The target is a protein containing an OmpR/PhoB-type domain, and the sequence used here may be just one domain of it. The site is a loop rich in aspartate, glycine and proline, together with the helical residues on either side.

Target sequence: MKQEAIELADRIMLPRRQRQIFLALAEARSFLSADQLADRVYSDDPDGGPLDARGCTYAFLNRLRRSVAPHGVSIITSRHLGYRLEMPARGEDHHG

The starting design is a 63-residue helical minibinder: MPPLLRFAVAQQLAIRRYRALGDDDGLRRVVERISRTPPDPAYSEANSALRRYRAAAERILAQ

Modelled complex:
């Protein structure tokens, strides 16, 4: 999943923050909360990122969802667990 | 501004200043102050910010 996610992120040319979220979800293999995503998105920022990193992360998630949907990727949302990535089954879907 | 949010803003400003000065002792004090500060369930924004700021200071110190 991670290597395919890297290749897809490059094909879409995901902007930096959307790419960070996408790869974090692909790597996690489970749900990540908005706070966990914010921590990963801003993990390399020299001063820890904006005070309202969660709000910024919601905006990036919404943009990411729109960017990946044409490629068959879904972001599964659970109000209790957070967000999880679901990649399409490549070449195994009976309908194509 | 709630006191924990004001504290978080102050720690981020301190990190910027100590980084610019190369003051590792200052950065260690930021890490220590944040580590002593219990999270407050009523202020998740501040909890998130302080977690990120501690990690940022720790990262600078590890370089």
């Amino acid at each position: 999943m991670k290597q395919e996610a890297i290749e897809l992120a490059d094909r879409i040319m995901l902007p930096r923050r959307q790419r960070q979220i996408f790869l974090a979800l692909a790597e996690a293999r489970s749900f990540l909360s908005a706070d966990q995503l914010a921590d990963r998105v801003y993990s390399d920022d020299p001063d820890g990122g904006p005070l309202d990193a969660r709000g910024c992360t919601y905006a990036f998630l919404n943009r990411l969802r729109r960017s990946v949907a044409p490629h068959g990727v879904s972001i599964i949302t659970s109000r209790h667990l957070g967000y999880r990535l679901e990649m399409p089954a490549r070449g195994e879907d009976h309908h194509g | 501004m709630p006191p924990l949010l004001r504290f978080a803003v102050a720690q981020q400003l301190a990190i910027r200043r100590y980084r610019a000065l190369g003051d590792d002792d200052g950065l260690r004090r930021v890490v220590e102050r944040i580590s002593r500060t219990p999270p407050d369930p009523a202020y998740s924004e501040a909890n998130s910010a302080l977690r990120r700021y501690r990690a940022a200071a720790e990262r600078i110190l590890a370089q």

All structures and binding changes described here are computed predictions, with nothing measured at the bench.

The target loop runs from Ser43 to Asp52, flanked by Asp35 and Asp39 on one side and Arg54 on the other. The binder meets it with helices 1 and 3. Each trial edits the best design so far, called the reference, and is compared with it.

## Trial 1: Leu5Phe and Arg16Asp

Following Leu5Phe and Arg16Asp, the complex is predicted to be less stable. In the reference, helix 1 sets Leu5 against target Leu51, while Arg16 forms a salt bridge with target Asp47. The variant has no reliable placement on the target. Repulsion between the aspartates is plausible, though the bulkier phenylalanine could also contribute.

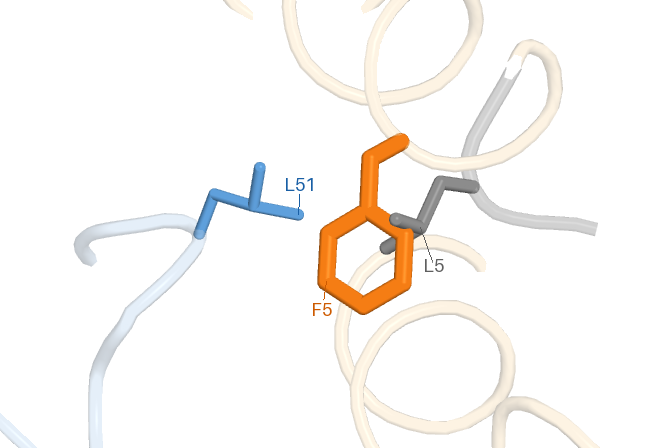
Leu5Phe beside target Leu51, with the old side chain in gray, the new one in orange and the target in blue. Here and below, any dashes link polar atoms that lie close in one sampled model; the text goes by what most predictions agree on, which may be fewer bonds.

## Trial 2: Val9Ala

With Val9Ala, the binder is predicted to bind more tightly. This helix 1 position touches target Leu51 both before and after. Binder Tyr53 gains contact with target Asp47 and hydrogen bonds to the backbone of Gly49 and Leu51, while binder Arg59 stops resting against target Asp44. The smaller side chain may let the loop settle closer. The edit is carried forward.

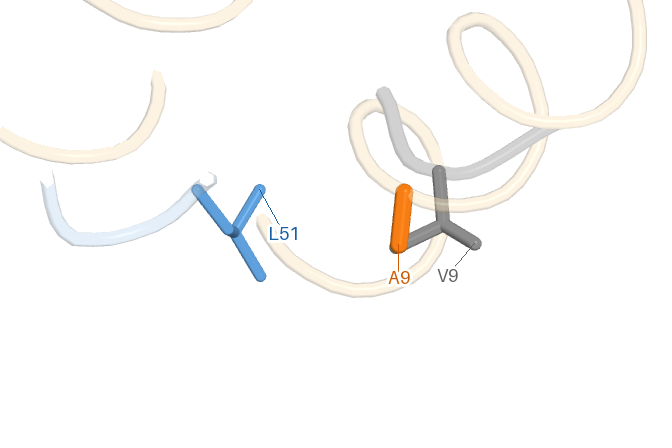
Val9Ala beside target Leu51.

## Trial 3: Arg52Gly and Arg59Ala

If Arg52Gly and Arg59Ala are made, binding is expected to be far poorer. Both arginines sit on helix 3. Arg52 pairs with target Asp39 and hydrogen bonds to the backbone of Gly48 and Pro50, and Arg59 bonds to the target backbone at Ser43 and Asp45. No dependable bound structure emerges without them. Losing these donors probably matters, and glycine may also weaken the helix.

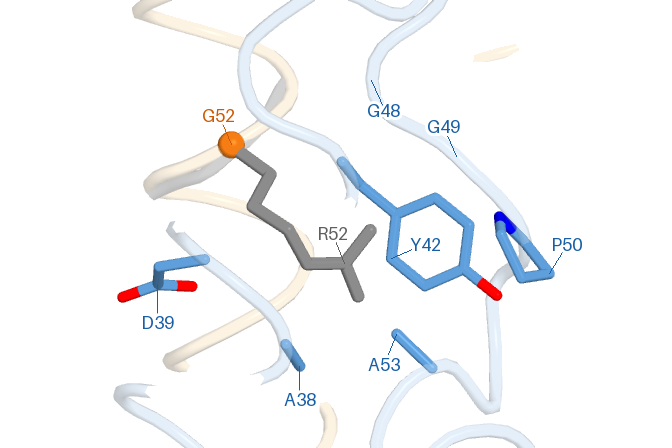
Arg52Gly, laid onto the earlier design's pose, with target Ala38, Asp39, Tyr42, Gly48, Gly49, Pro50 and Ala53.

## Trial 4: Arg19Lys and Ala56Gly

Following Arg19Lys and Ala56Gly, the modelled complex is much less stable. In the reference, Arg19 on helix 1 lies against target Pro46 and bonds to its backbone, and Ala56 on helix 3 touches target Asp47. The new contacts are uncertain. Lysine keeps the charge but has less reach, while glycine gives up both a methyl group and helix stability, so either could be responsible.

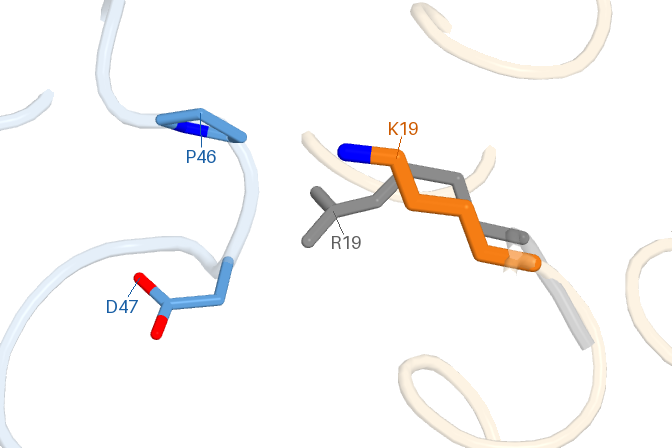
Arg19Lys with target Pro46 and Asp47.

## Trial 5: Arg51Met and Tyr53Val

With Arg51Met and Tyr53Val, the binder is predicted to bind far less tightly. On helix 3, Arg51 supplies a salt bridge to target Asp39, and Tyr53 lies along the target loop, bonding to the backbone of Gly49 and Leu51. The variant cannot be placed with confidence, but neither replacement side chain is able to make those polar interactions, which probably explains the loss.

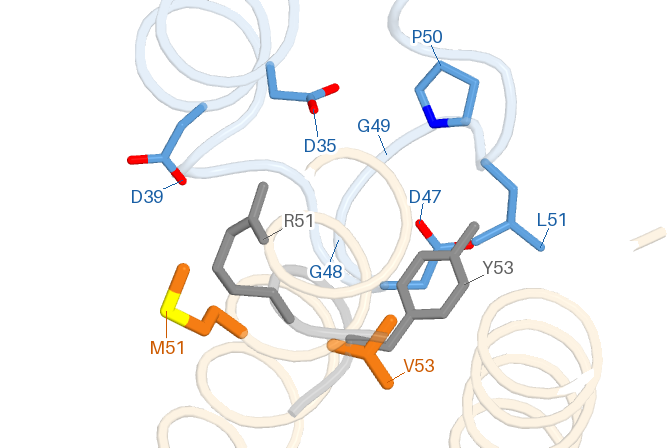
Tyr53Val and Arg51Met with target Asp35, Asp39, Asp47, Gly48, Gly49, Pro50 and Leu51.

## Trial 6: Ser44Lys

If Ser44Lys is made, predicted binding is comparable. Ser44, at the start of helix 3, hydrogen bonds to target Arg54, whereas lysine finds no lasting partner. Binder Arg59 meanwhile regains contact with target Asp44. The bond to Arg54 seems either dispensable or compensated, and the reference keeps serine.

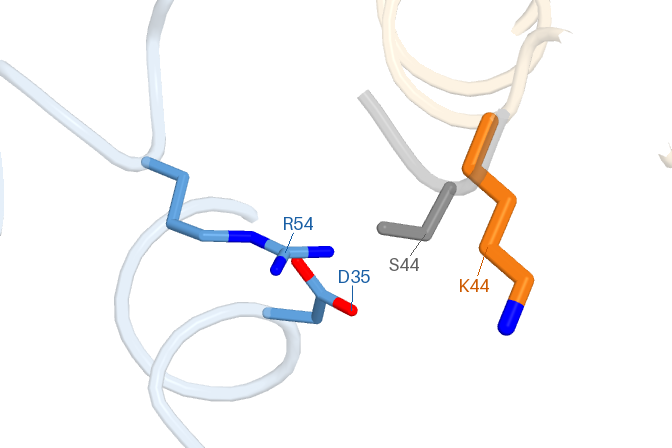
Ser44Lys with target Asp35 and Arg54.

## Trial 7: Glu45Leu and Arg51Ile

Following Glu45Leu and Arg51Ile, the computed complex is less stable. These helix 3 edits remove a negative charge near target Asp52 and the salt bridge to target Asp39, leaving no well-defined binding arrangement. Any relief from repulsion seems outweighed, perhaps by the loss of Arg51, although neither edit is tested alone.

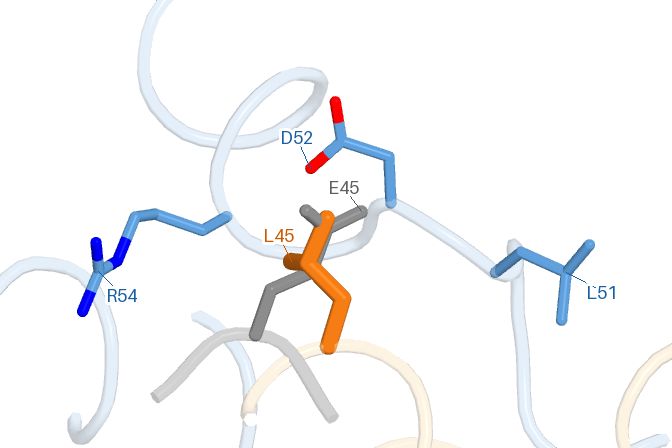
Glu45Leu with target Leu51, Asp52 and Arg54.

## Trial 8: Arg16Tyr

With Arg16Tyr, the binder is expected to hold the target much less tightly. Arg16 lies against target Asp47 and pairs with its charge, and with tyrosine there the binder's position becomes uncertain. This single edit suggests that a rigid, neutral ring is a poor substitute for a flexible, positive side chain beside the acidic loop.

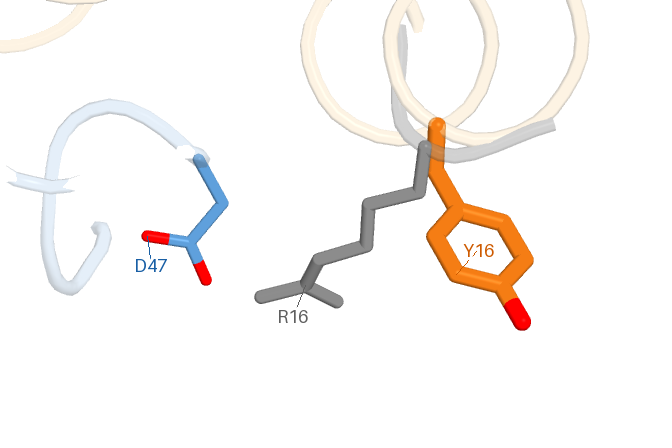
Arg16Tyr beside target Asp47.

## Trial 9: Gln12His and Tyr43Arg

If Gln12His and Tyr43Arg are made, binding is predicted to be far better. On helix 1, Gln12 bonds to the backbone of target Asp47 and Gly49, and histidine keeps the Gly49 bond. Binder position 43, in the loop before helix 3, has no persistent target contact with either residue.

Nearby, binder Ser44 switches its hydrogen bond from target Arg54 to Asp35. Binder Glu45 also bonds to Asp35 through its own backbone and settles against Arg54. Binder Arg16 loses its salt bridge, and Arg19 no longer rests on target Pro46. The start of a helix exposes backbone NH groups that suit a carboxylate, so the new hold on Asp35 may explain the gain. Neither edit can take the credit alone, and both are carried forward.

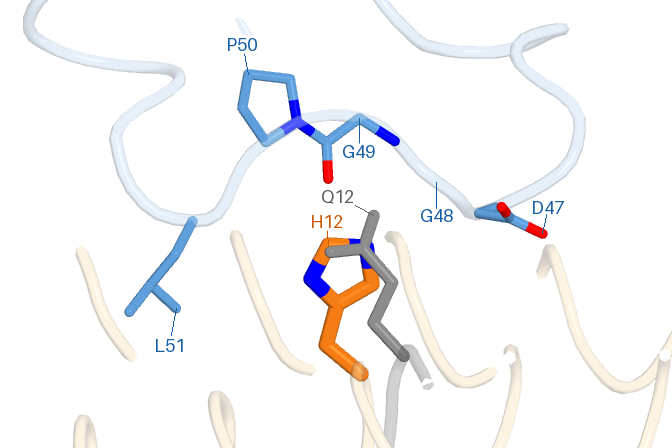
Gln12His with target Asp47, Gly48, Gly49, Pro50 and Leu51.

## Trial 10: His12Gln and Ala56Gly

Following His12Gln and Ala56Gly, the predicted complex is far less stable. The edits affect the bond from His12 to target Gly49 and the contact between Ala56 and target Asp47, and no trustworthy bound geometry results. Ala56Gly has now accompanied two large losses, which casts suspicion on it, but restoring glutamine may also undo the previous gain.

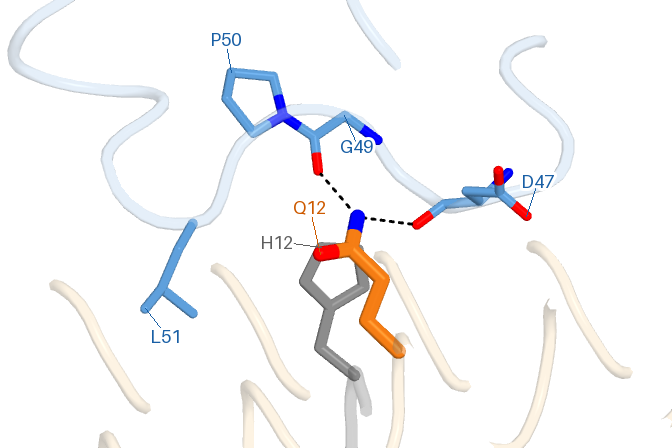
His12Gln with target Asp47, Gly49, Pro50 and Leu51.

## Trial 11: Arg19Met and Ser44Glu

With Arg19Met and Ser44Glu, modelled binding is much weaker. In the current reference, Arg19 forms a salt bridge with target Asp47, which methionine only grazes. Glu44 touches target Asp35 without serine's hydrogen bond, and the backbone bond from binder Glu45 disappears too. Removing a positive charge beside one aspartate and adding a negative charge beside another could both be costly.

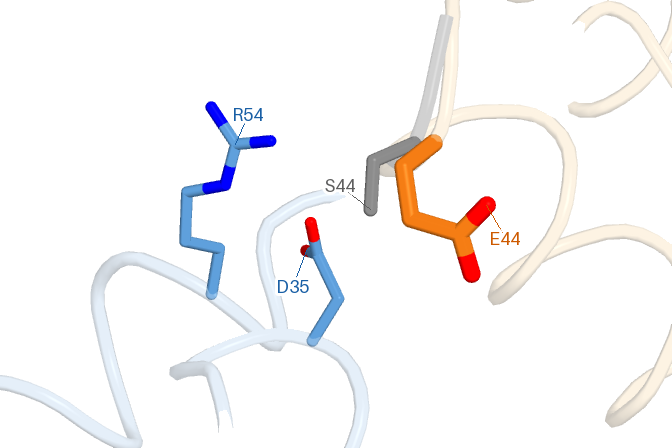
Ser44Glu with target Asp35 and Arg54.

## Trial 12: Ala10Ser and Asp24Arg

If Ala10Ser and Asp24Arg are made, binding is expected to be better. Neither position 10 on helix 1 nor position 24 on helix 2 keeps contact with the target, before or after, so the contacts do not explain this. A more positive binder might suit the acidic site, but that is conjecture. Both edits join the reference.

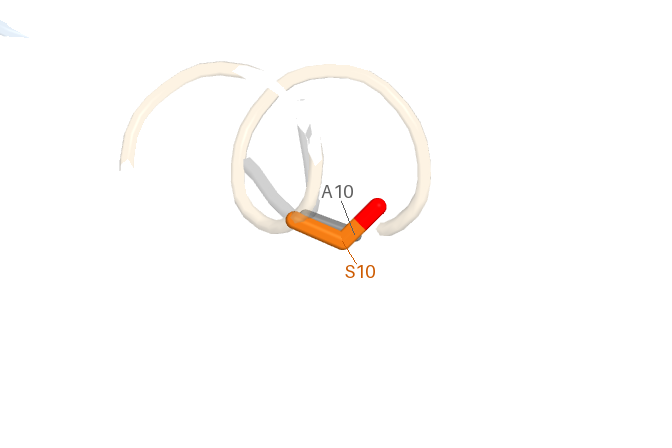
Ala10Ser, with no target residue close enough to be drawn.

## Trial 13: Ser44His and Arg59Leu

Following Ser44His and Arg59Leu, the complex is computed to be much less stable. His44 only brushes target Asp35 and Arg54, and binder Glu45 loses its bond to the former and its packing against the latter. Leu59 keeps none of arginine's contacts with target Ser43, Asp44 and Asp45. At target Leu51, binder Tyr53 gains packing while Met1 loses it. Helix 3 seems to loosen at both ends.

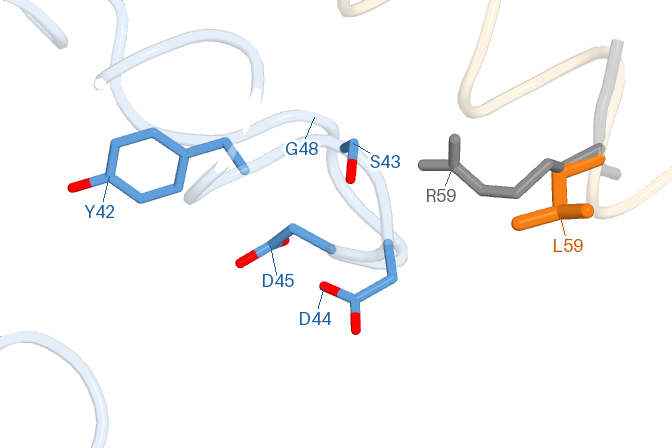
Arg59Leu with target Tyr42, Ser43, Asp44, Asp45 and Gly48.

## Trial 14: Ser44Arg and Arg51Ala

With Ser44Arg and Arg51Ala, the binder is predicted to bind far less tightly. The edits remove serine's hydrogen bond to target Asp35 and the Arg51 salt bridge to target Asp39, and the variant finds no convincing position. A positive charge at position 44 apparently cannot make up for those specific interactions.

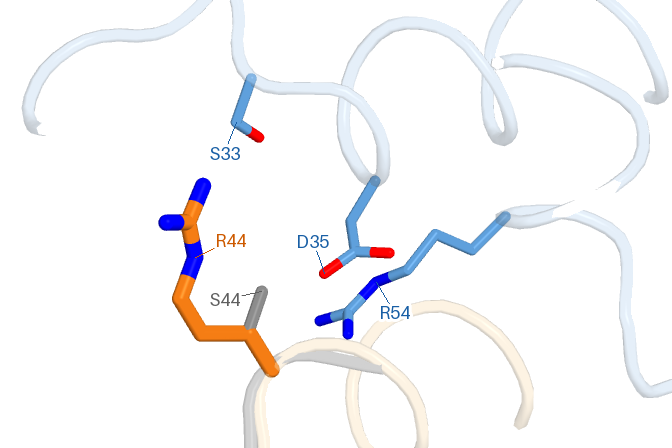
Ser44Arg, laid onto the earlier design's pose, with target Ser33, Asp35 and Arg54.

## Trial 15: Leu13Glu

If Leu13Glu is made, computed binding is about the same. Although this helix 1 position adjoins binder His12, neither leucine nor glutamate engages the target consistently. The tolerance of an added acid cautions against explaining results by net charge alone. The reference keeps leucine.

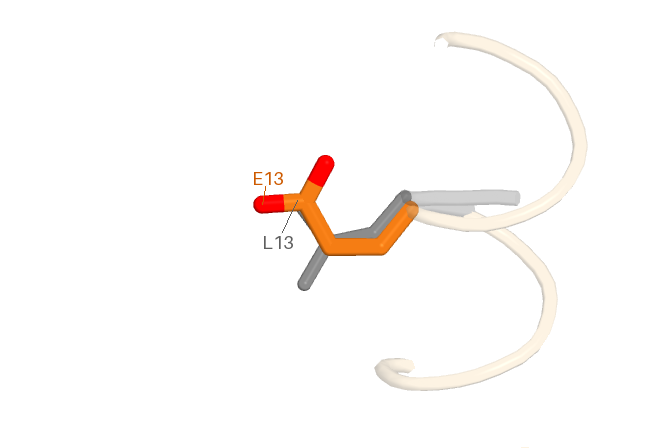
Leu13Glu, with no target residue near enough to be shown.

## Trial 16: Leu5Trp and Ala9Leu

Following Leu5Trp and Ala9Leu, the modelled complex is far less stable. Both original residues touch target Leu51. Leu9 still does, and binder His12 joins it, but Trp5 makes only glancing contact and Met1 loses its packing there. Binder Arg52 gains a salt bridge to target Asp39 but loses its bond to the Pro50 backbone, and binder Tyr53 loses its bond to target Gly49. Extra bulk probably displaces the loop, consistent with the result of Val9Ala.

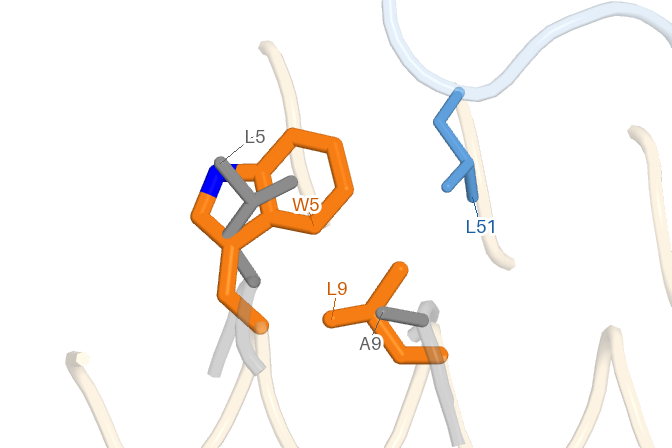
Ala9Leu and Leu5Trp beside target Leu51.

## Trial 17: Ala42Lys

With Ala42Lys, the binder is expected to bind about as tightly. Neither side chain at this binder loop position has a lasting target contact, so the added charge presumably faces solvent. The edit is not carried forward.

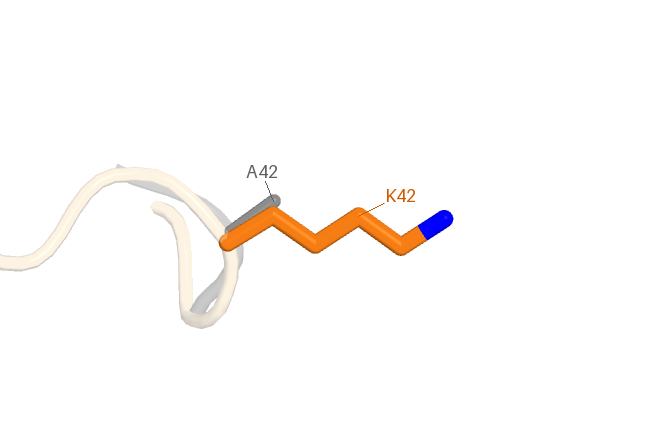
Ala42Lys, with no target residue within drawing range.

## Trial 18: Ser44Gln

If Ser44Gln is made, predicted binding is far poorer. Glutamine loses serine's bond to target Asp35 and merely skims Arg54. Binder Glu45 gives up its backbone bond to Asp35 and its packing against Arg54, and Met1 leaves target Leu51. Glutamine is polar but probably too long to hold Asp35 against the start of the helix. Lysine is tolerated here in trial 6, but that reference has no such Asp35 bonds to lose.

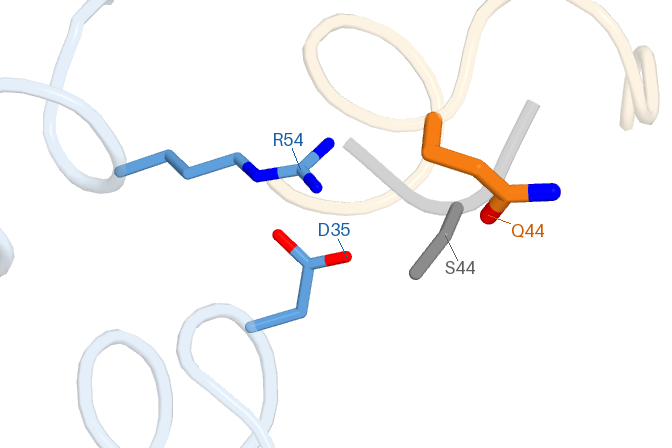
Ser44Gln with target Asp35 and Arg54.

## The best design and what the target wants

The best design is the one from trial 12, carrying Val9Ala, Ala10Ser, Gln12His, Asp24Arg and Tyr43Arg. It is predicted to bind far better than the start, and its interface is modelled with confidence.

Final sequence: MPPLLRFAASQHLAIRRYRALGDRDGLRRVVERISRTPPDPARSEANSALRRYRAAAERILAQ

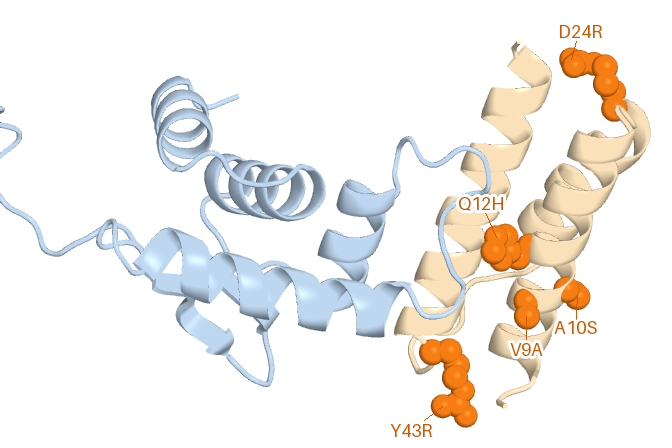
The whole final complex, with the target in pale blue, the binder in pale orange and the side chains that differ from the start as orange spheres.

The predictions favor a binder that surrounds the acidic site with well-placed arginines. Binder Arg16 and Arg19 meet target Asp47, Arg51 pairs with target Asp39, and Arg52 and Arg59 bond to the target loop's backbone. Binder His12 and Tyr53 also bond to that backbone, and Ser48 bonds to target Asp39. Of these, only Arg16 is tested alone, so the case for the others rests on contacts and, where available, paired edits.

They also favor compact side chains where the surfaces meet closely: alanine at binder position 9 with leucine at 5 against target Leu51, alanine at 56 against target Asp47, and serine at 44, which holds target Asp35 together with the backbone of binder Glu45.

The changes to avoid, on these predictions, are added bulk around target Leu51, glycine in helix 3, replacement of Tyr53 or the interface arginines, and a longer side chain at binder position 44 once the Asp35 contact has formed.